Q: A tryptophan on a helix near the target's N-terminus stands out at this site, with a second tryptophan and many charged residues nearby. The target is PhnG, a phosphonate C-P lyase system protein from Bacillaceae, and the binder is a nanobody.

Target: MEQTLRSEVLAEAPLEELVQWVGQIEEVAEVTVMKKPELGLVMMRVKESVEEQMFNLGELLITECTVSVDGDLGFSAILGQHEQKGKALAIIDAVLHSPSIKWVDIKIEIEKWLEVKRHQQEFEKKKQFVMMNRTKVNFDVMDE

Starting nanobody: EVQLVESGGGLVQAGGSLRLSCVASGIDVDSNFFAWYRQPPGNERDWVATIMPLPTFYADSVKGRFTVSRDNAKNTLYLQMNSLEPEDTATYYCWDFDGDIWGQGTLVTVSS

Backbone model:
């Protein structure tokens, strides 16, 4: 699974499933919070189509977290206020990027779990699309 | 070749219980990834549960009522369904993720 897609699937995964992975990791590793889950703001920018210039539309609330898992750093940044999820994602990120052989089996299982989550998320998007077409709900935010 | 055969479906009253079986051949249930899905009449398939070597995951709608398990000696997966509701009426399928193999399904009908 490509790294960008992996991050998207993880960000949409339910917190309670992420916590199960974290529990398995914490049974065999020491987790240290290096930077607590903190709310931040990032500038939302869009490209203006007439002059092709970037404009600031506003600020997005994000949650950022940095952890160490047995000395390997992990990082998360997600939209909204999700402190527990931010920590969980950072812990999983540390394991997924760790060179340690102790994580080989859990990495394999997490990757397969992510493929199942991706499949579920794609299915849910198709289901929502069908329901919107039946009700003829239009999204006015997409101008082309 | 890999085959999955579900059984144990039937008619049950609301509040009742059923246990579904998925017998696997050509693949071991103890070391591979499986899921239970269900398809309500006239609807799309919905995820029910995932069985992995380490953890098990459940859809919110079935948590606390449904339990998955394995019997390695019989190479069989189980879905124990308790406190059944009419909304649980569906054809239930087991799925081998790695091989992308589905069983034929077993119908569960929950009457009110």
């Amino acid at each position: 699974m490509e790294q960008t897609l992996r991050s998207e699937v993880l960000a949409e995964a339910p917190l309670e499933e992420l916590v199960q992975w974290v529990g398995q990791i914490e049974e065999v590793a020491e987790v240290t919070v290096m930077k607590k889950p903190e709310l931040g703001l990032v500038m939302m920018r869009v490209k203006e189509s007439v002059e092709e210039q970037m404009f600031n539309l506003g600020e997005l609330l994000i949650t950022e977290c940095t952890v160490s898992v047995d000395g390997d750093l992990g990082f998360s940044a997600i939209l909204g206020q999700h402190e527990q999820k931010g920590k969980a994602l950072a812990i999983i990120d540390a394991v997924l990027h760790s060179p340690s052989i102790k994580w080989v089996d859990i990495k394999i299982e997490i990757e397969k779990w992510l493929e199942v989550k991706r499949h579920q998320q794609e299915f849910e998007k198709k289901k929502q699309f069908v329901m919107m077409n039946r009700t003829k709900v239009n999204f006015d935010v997409m101008d082309e | 070749e890999v085959q999955l055969v579900e059984s144990g479906g039937g008619l049950v009253q609301a509040g009742g219980s059923l246990r579904l079986s998925c017998v696997a051949s050509g693949i071991d249930v103890d070391s591979n990834f499986f899921a239970w899905y269900r398809q309500p009449p006239g609807n799309e398939r919905d995820w029910v549960a995932t069985i992995m070597p380490l953890p098990t995951f459940y859809a919110d709608s079935v948590k606390g009522r449904f339990t998955v398990s394995r019997d390695n000696a019989k190479n069989t997966l189980y879905l124990q369904m308790n406190s059944l509701e009419p909304e649980d009426t569906a054809t239930y399928y087991c799925w081998d993720f790695d091989g992308d193999i589905w069983g034929q399904g077993t119908l569960v009908t929950v009457s009110s």

How do they meet?

A: The tryptophans are W21 and W113, and the nanobody's CDR2 loop covers them with M52 and F57. In CDR3, F97 lies against target E115 and V116, while D98 forms a salt bridge with target K112. Numbering runs sequentially along each chain, without an antibody scheme. Every structure and outcome here comes from a model's prediction of the complex, with nothing measured in a lab.

Q: Each mutant builds on the best design so far, the incumbent. What does T56I do?

A: In CDR2, T56 only grazes target Q20. The edit is a large predicted loss, and the model cannot place the mutant reliably. So faint a contact does not explain the result.

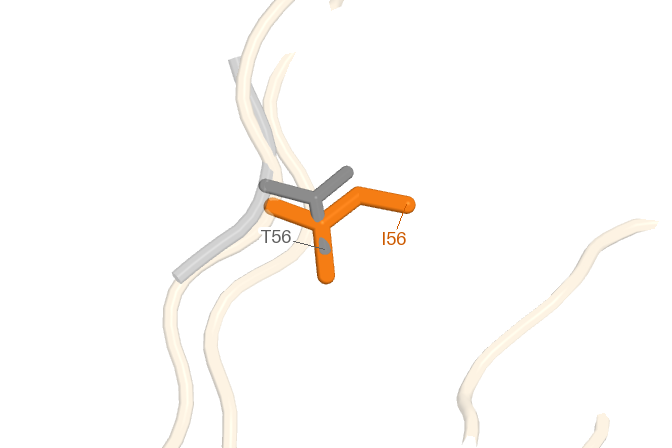
T56I, with no target residue near enough to draw; close-ups show old side chains gray, new ones orange and target residues blue. Dashes in these pictures mark polar contacts in a single prediction; the text follows the consensus of the predictions, so the two can differ.

Q: And P55I, next door?

A: P55 rests on target W21. The modelled interface improves, making this the incumbent. I55 keeps W21 and adds target Q20 and Q24. Replacing proline may relax the loop while keeping a nonpolar group against the tryptophan.

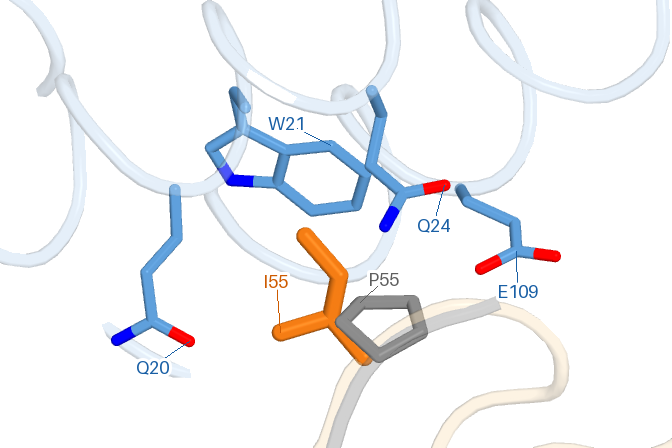
P55I with target Q20, W21, Q24 and E109.

Q: What about T50H+F97L?

A: T50 in CDR2 brushes target V116 and Q120, and F97 now covers target E115, V116 and H119. The pair is expected to hurt badly. No dependable pose emerges; histidine might crowd the interface, or leucine might cover the helix less well.

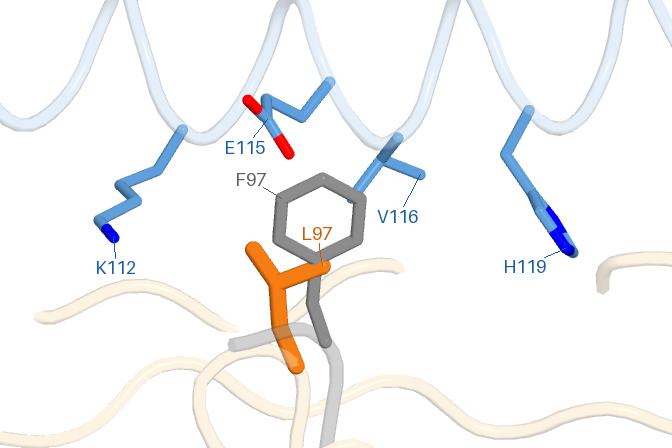
F97L with target K112, E115, V116 and H119.

Q: How does M52Y fare?

A: M52 sits among target W21, E109, K112 and W113. The mutant is far less likely to bind, by the model. Its placement is uncertain, but a rigid ring probably fits poorly where flexible methionine can thread.

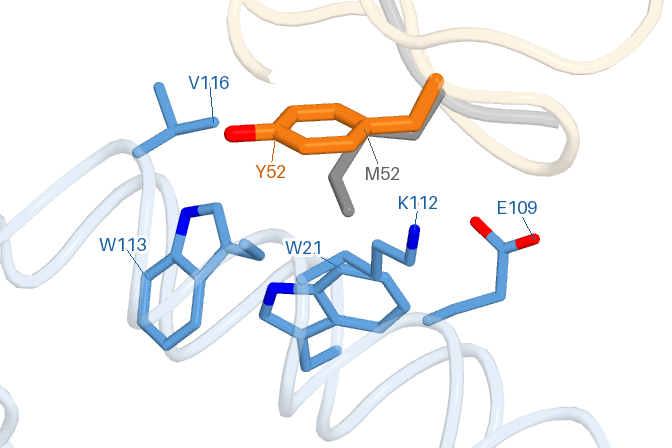
M52Y with target W21, E109, K112 and W113.

Q: What happens with I55V?

A: I55 touches target Q20, W21 and Q24. The prediction is about level, so I55 stays. V55 keeps only W21, while binder W95 gains target H119. Reaching the two glutamines therefore seems dispensable.

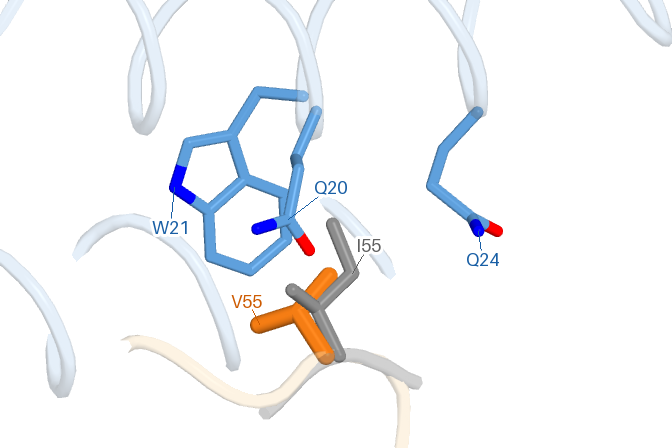
I55V beside target Q20, W21 and Q24.

Q: And the larger I55F?

A: A ring replaces isoleucine against the same target residues, and predicted binding hardly changes. F55 keeps those partners. Binder R45 and W95 pick up target F123 and H119, while binder M52 and L54 lose target K112 and I106, perhaps an even trade. The incumbent stands.

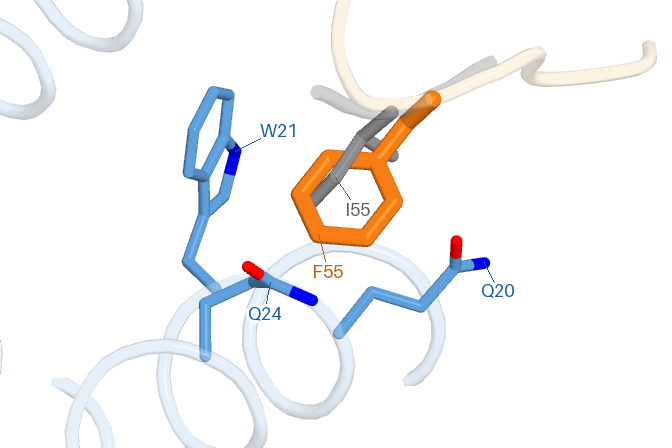
I55F beside target Q20, W21 and Q24.

Q: What about I55Y?

A: Again the outgoing isoleucine touches target Q20, W21 and Q24. The modelled interface deteriorates sharply, leaving no trustworthy pose. Tyrosine differs from phenylalanine only by a hydroxyl, which may lack room or a hydrogen-bond partner here.

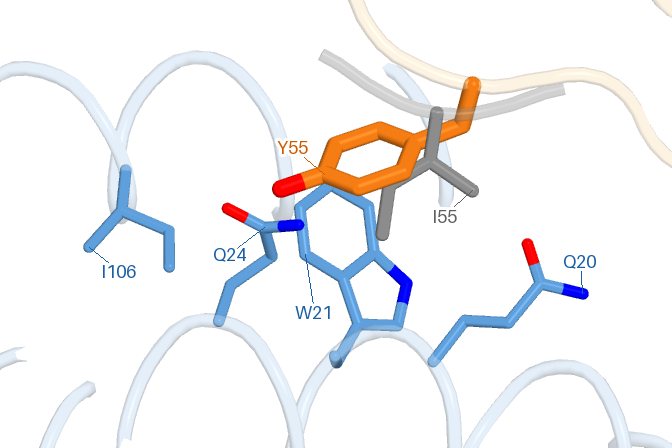
I55Y with target Q20, W21, Q24 and I106.

Q: What does F33G+T50A+F57L do?

A: F33 in CDR1 meets target I108, E109 and K112; T50 skims target V116 and Q120; F57 spans target E17, Q20, W21 and W113. Together the edits are predicted to weaken binding. The mutant has no settled placement. All three side chains shrink, so lost packing is plausible, but none can be singled out.

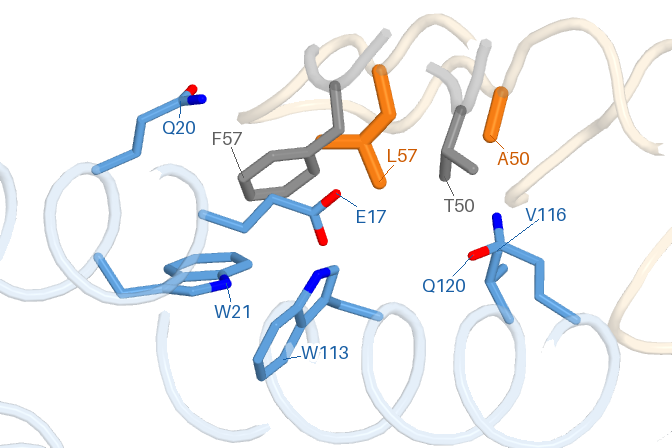
F57L and T50A with target E17, Q20, W21, W113, V116 and Q120.

Q: And L54E?

A: L54 in CDR2 leans on target I106 and E109, and its backbone hydrogen-bonds to E109. This is a predicted loss. E54 merely grazes target Q24, and binder P53 also loses E109. Repulsion between the glutamates may push the loop away.

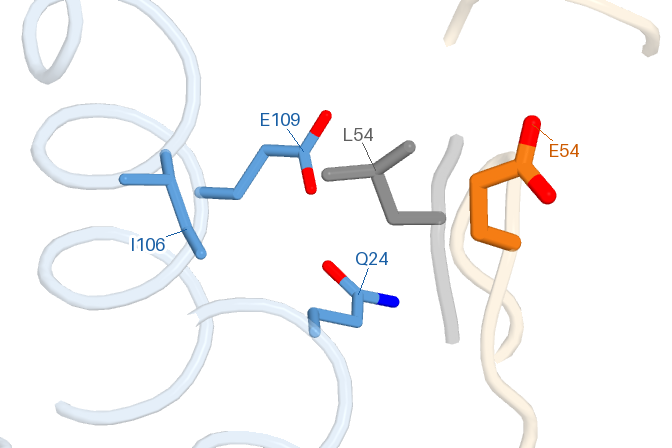
L54E with target Q24, I106 and E109.

Q: How about P53K+F57H?

A: P53 in CDR2 touches target E109, while F57 covers both target tryptophans, E17 and Q20. The mutant is much less likely to bind, by the model, and cannot be positioned reliably. Polar histidine may suit the tryptophans poorly, though this pair does not isolate it.

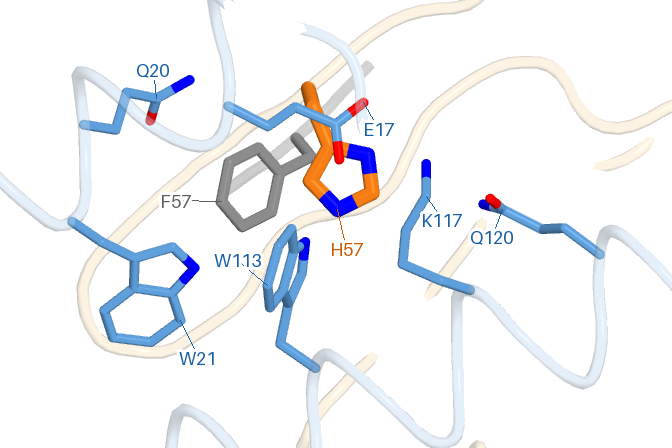
F57H with target E17, Q20, W21 and W113.

Q: What comes of M52I?

A: M52 reaches target W21, E109, K112 and W113. The edit is expected to hurt. I52 retains only W21. Taken with the tyrosine result, this suggests the position needs a long, unbranched side chain, and hydrophobicity alone is insufficient.

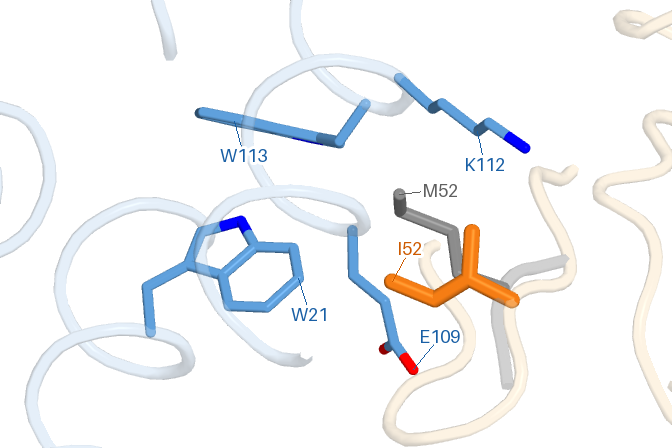
M52I with target W21, E109, K112 and W113.

Q: And I55M?

A: I55 still lies against target Q20, W21 and Q24. The predicted effect is neutral, and the incumbent stays. M55 holds the same partners, although binder L54 loses target I106. Position 55 apparently accepts varied nonpolar shapes.

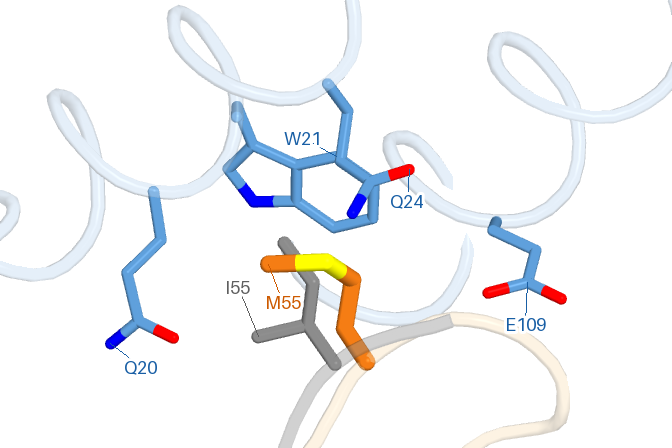
I55M with target Q20, W21, Q24 and E109.

Q: What does F57M do?

A: F57 contacts target E17, Q20, W21 and W113. The edit is predicted to strengthen binding and joins P55I in the incumbent. M57 lies on target E17, W113 and V116.

Its neighbours change partners too: binder L54 trades target I106 for W21, binder I55 gains target W113, and binder M52 releases target W21 and E109. Framework E44 gains a salt bridge to target R134. Methionine's flexibility may let the nanobody settle differently around the tryptophans.

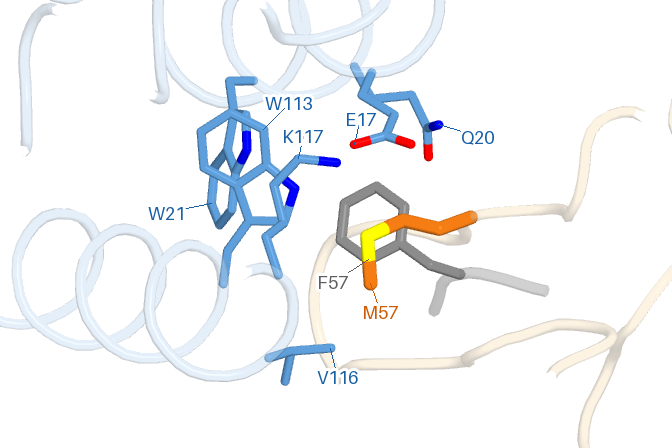
F57M with target E17, Q20, W21, W113 and V116.

Q: What about P53Y+F97G+D98E?

A: P53 meets target E109, F97 covers target E115, V116 and H119, and D98 pairs with target K112. The result is a large predicted loss, without a credible pose. Removing the CDR3 ring is a plausible cause, but either other edit could contribute.

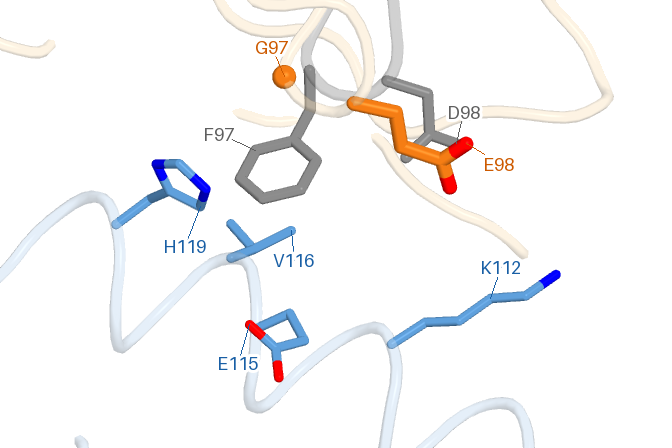
F97G and D98E with target K112, E115, V116 and H119.

Q: And T50V+L54I+F97W?

A: T50 lightly touches target V116 and Q120, and F97 has the same partners as before. L54 now meets target W21, Q24 and E109, with a backbone hydrogen bond to Q24. The modelled interface deteriorates severely, and no reliable contacts remain to explain why. These fairly conservative edits may simply have unsuitable shapes.

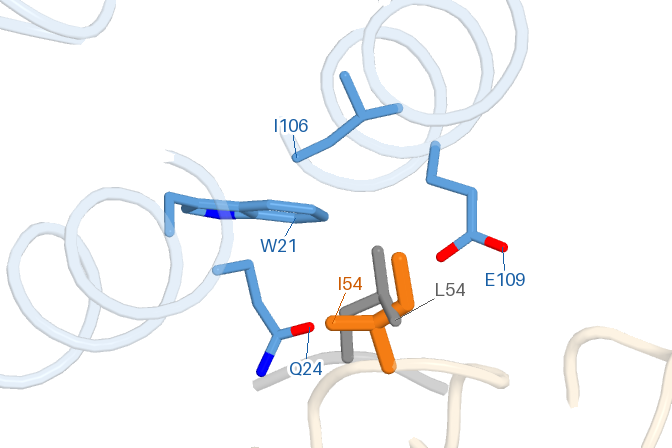
L54I with target W21, Q24, I106 and E109.

Q: How does D30R+S31D+T56K fare?

A: D30 and S31 in CDR1 have no lasting target contact, while the T56 backbone now hydrogen-bonds to target Q20. The combination is expected to help and becomes the incumbent. K56 keeps that bond, and R30 and D31 still lack steady partners, so the contacts neither explain the gain nor assign it to one edit.

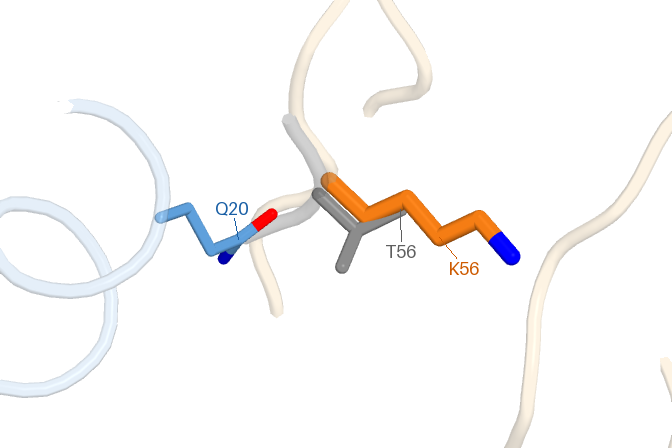
T56K beside target Q20.

Q: What happens with T50D+L54D+F97Q?

A: T50 skirts target V116 and Q120, L54 meets target W21, Q24 and E109, and F97 rests on target V116 and H119. The edits are predicted to weaken binding greatly. The pose is unresolved, but two hydrophobic side chains turn polar, and D54, like E54 earlier, might repel target E109.

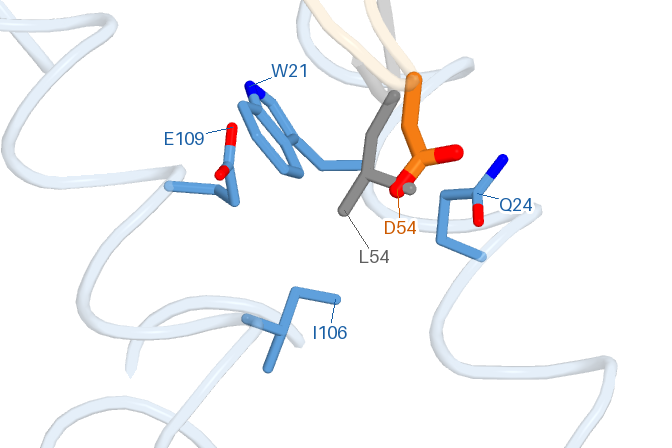
L54D laid onto the earlier design's pose, with target W21, Q24, I106 and E109.

Q: And F33A+P53K?

A: F33 now leans on target K112, and P53 on target E109. This is a predicted gain, and both edits are kept. A33 only brushes target K112 and V116, while K53 lies against E109. Binder F97 regains target E115, and binder M57 loses target V116.

Lysine may suit its acidic neighbour, though no salt bridge appears, and alanine may ease crowding. Neither earns the credit alone. P53K also featured in the loss with F57H, so its effect there cannot be read from that pair.

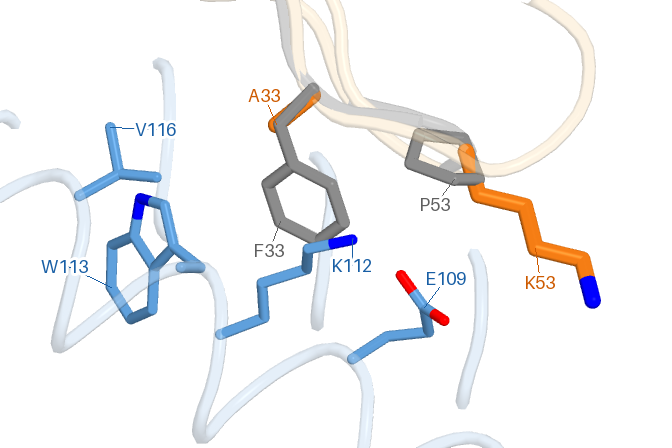
F33A and P53K with target E109, K112, W113 and V116.

Q: Which design is best overall?

A: The one carrying D30R+S31D+F33A+P53K+P55I+T56K+F57M, which by the model is far more likely to bind than the starting nanobody and has a confidently predicted interface.

Final nanobody: EVQLVESGGGLVQAGGSLRLSCVASGIDVRDNAFAWYRQPPGNERDWVATIMKLIKMYADSVKGRFTVSRDNAKNTLYLQMNSLEPEDTATYYCWDFDGDIWGQGTLVTVSS

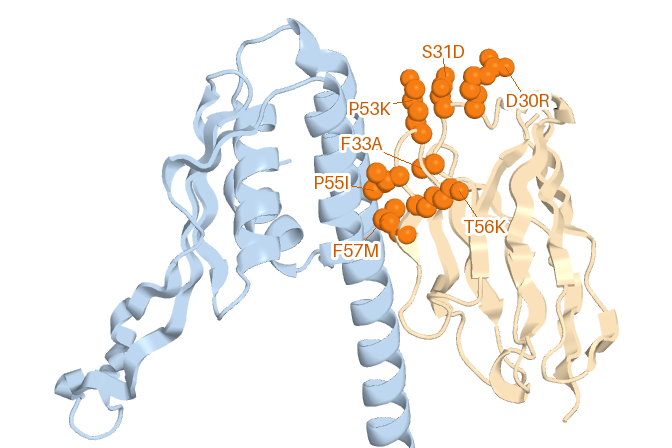
The final complex, with the target pale blue, the binder pale orange and side chains that differ from the start as orange spheres.

Q: What does this target want from a binder?

A: The predictions favor a nonpolar CDR2 surface around target W21 and W113: flexible methionines at binder positions 52 and 57, leucine at 54, and isoleucine at 55, where valine, phenylalanine and methionine do about as well.

In CDR3, the favored design keeps F97 against target E115, V116 and H119. Around this core, binder E44, D46, K63 and D98 form salt bridges with target R134, K127, E16 and K112 respectively, though no mutant isolates their value.

The predictions argue against tyrosine or isoleucine at binder position 52, an acid at 54, tyrosine or proline at 55, and isoleucine at 56. Every mutant that alters binder T50 or F97 is also a predicted loss, always alongside other edits, so keeping both is the cautious choice.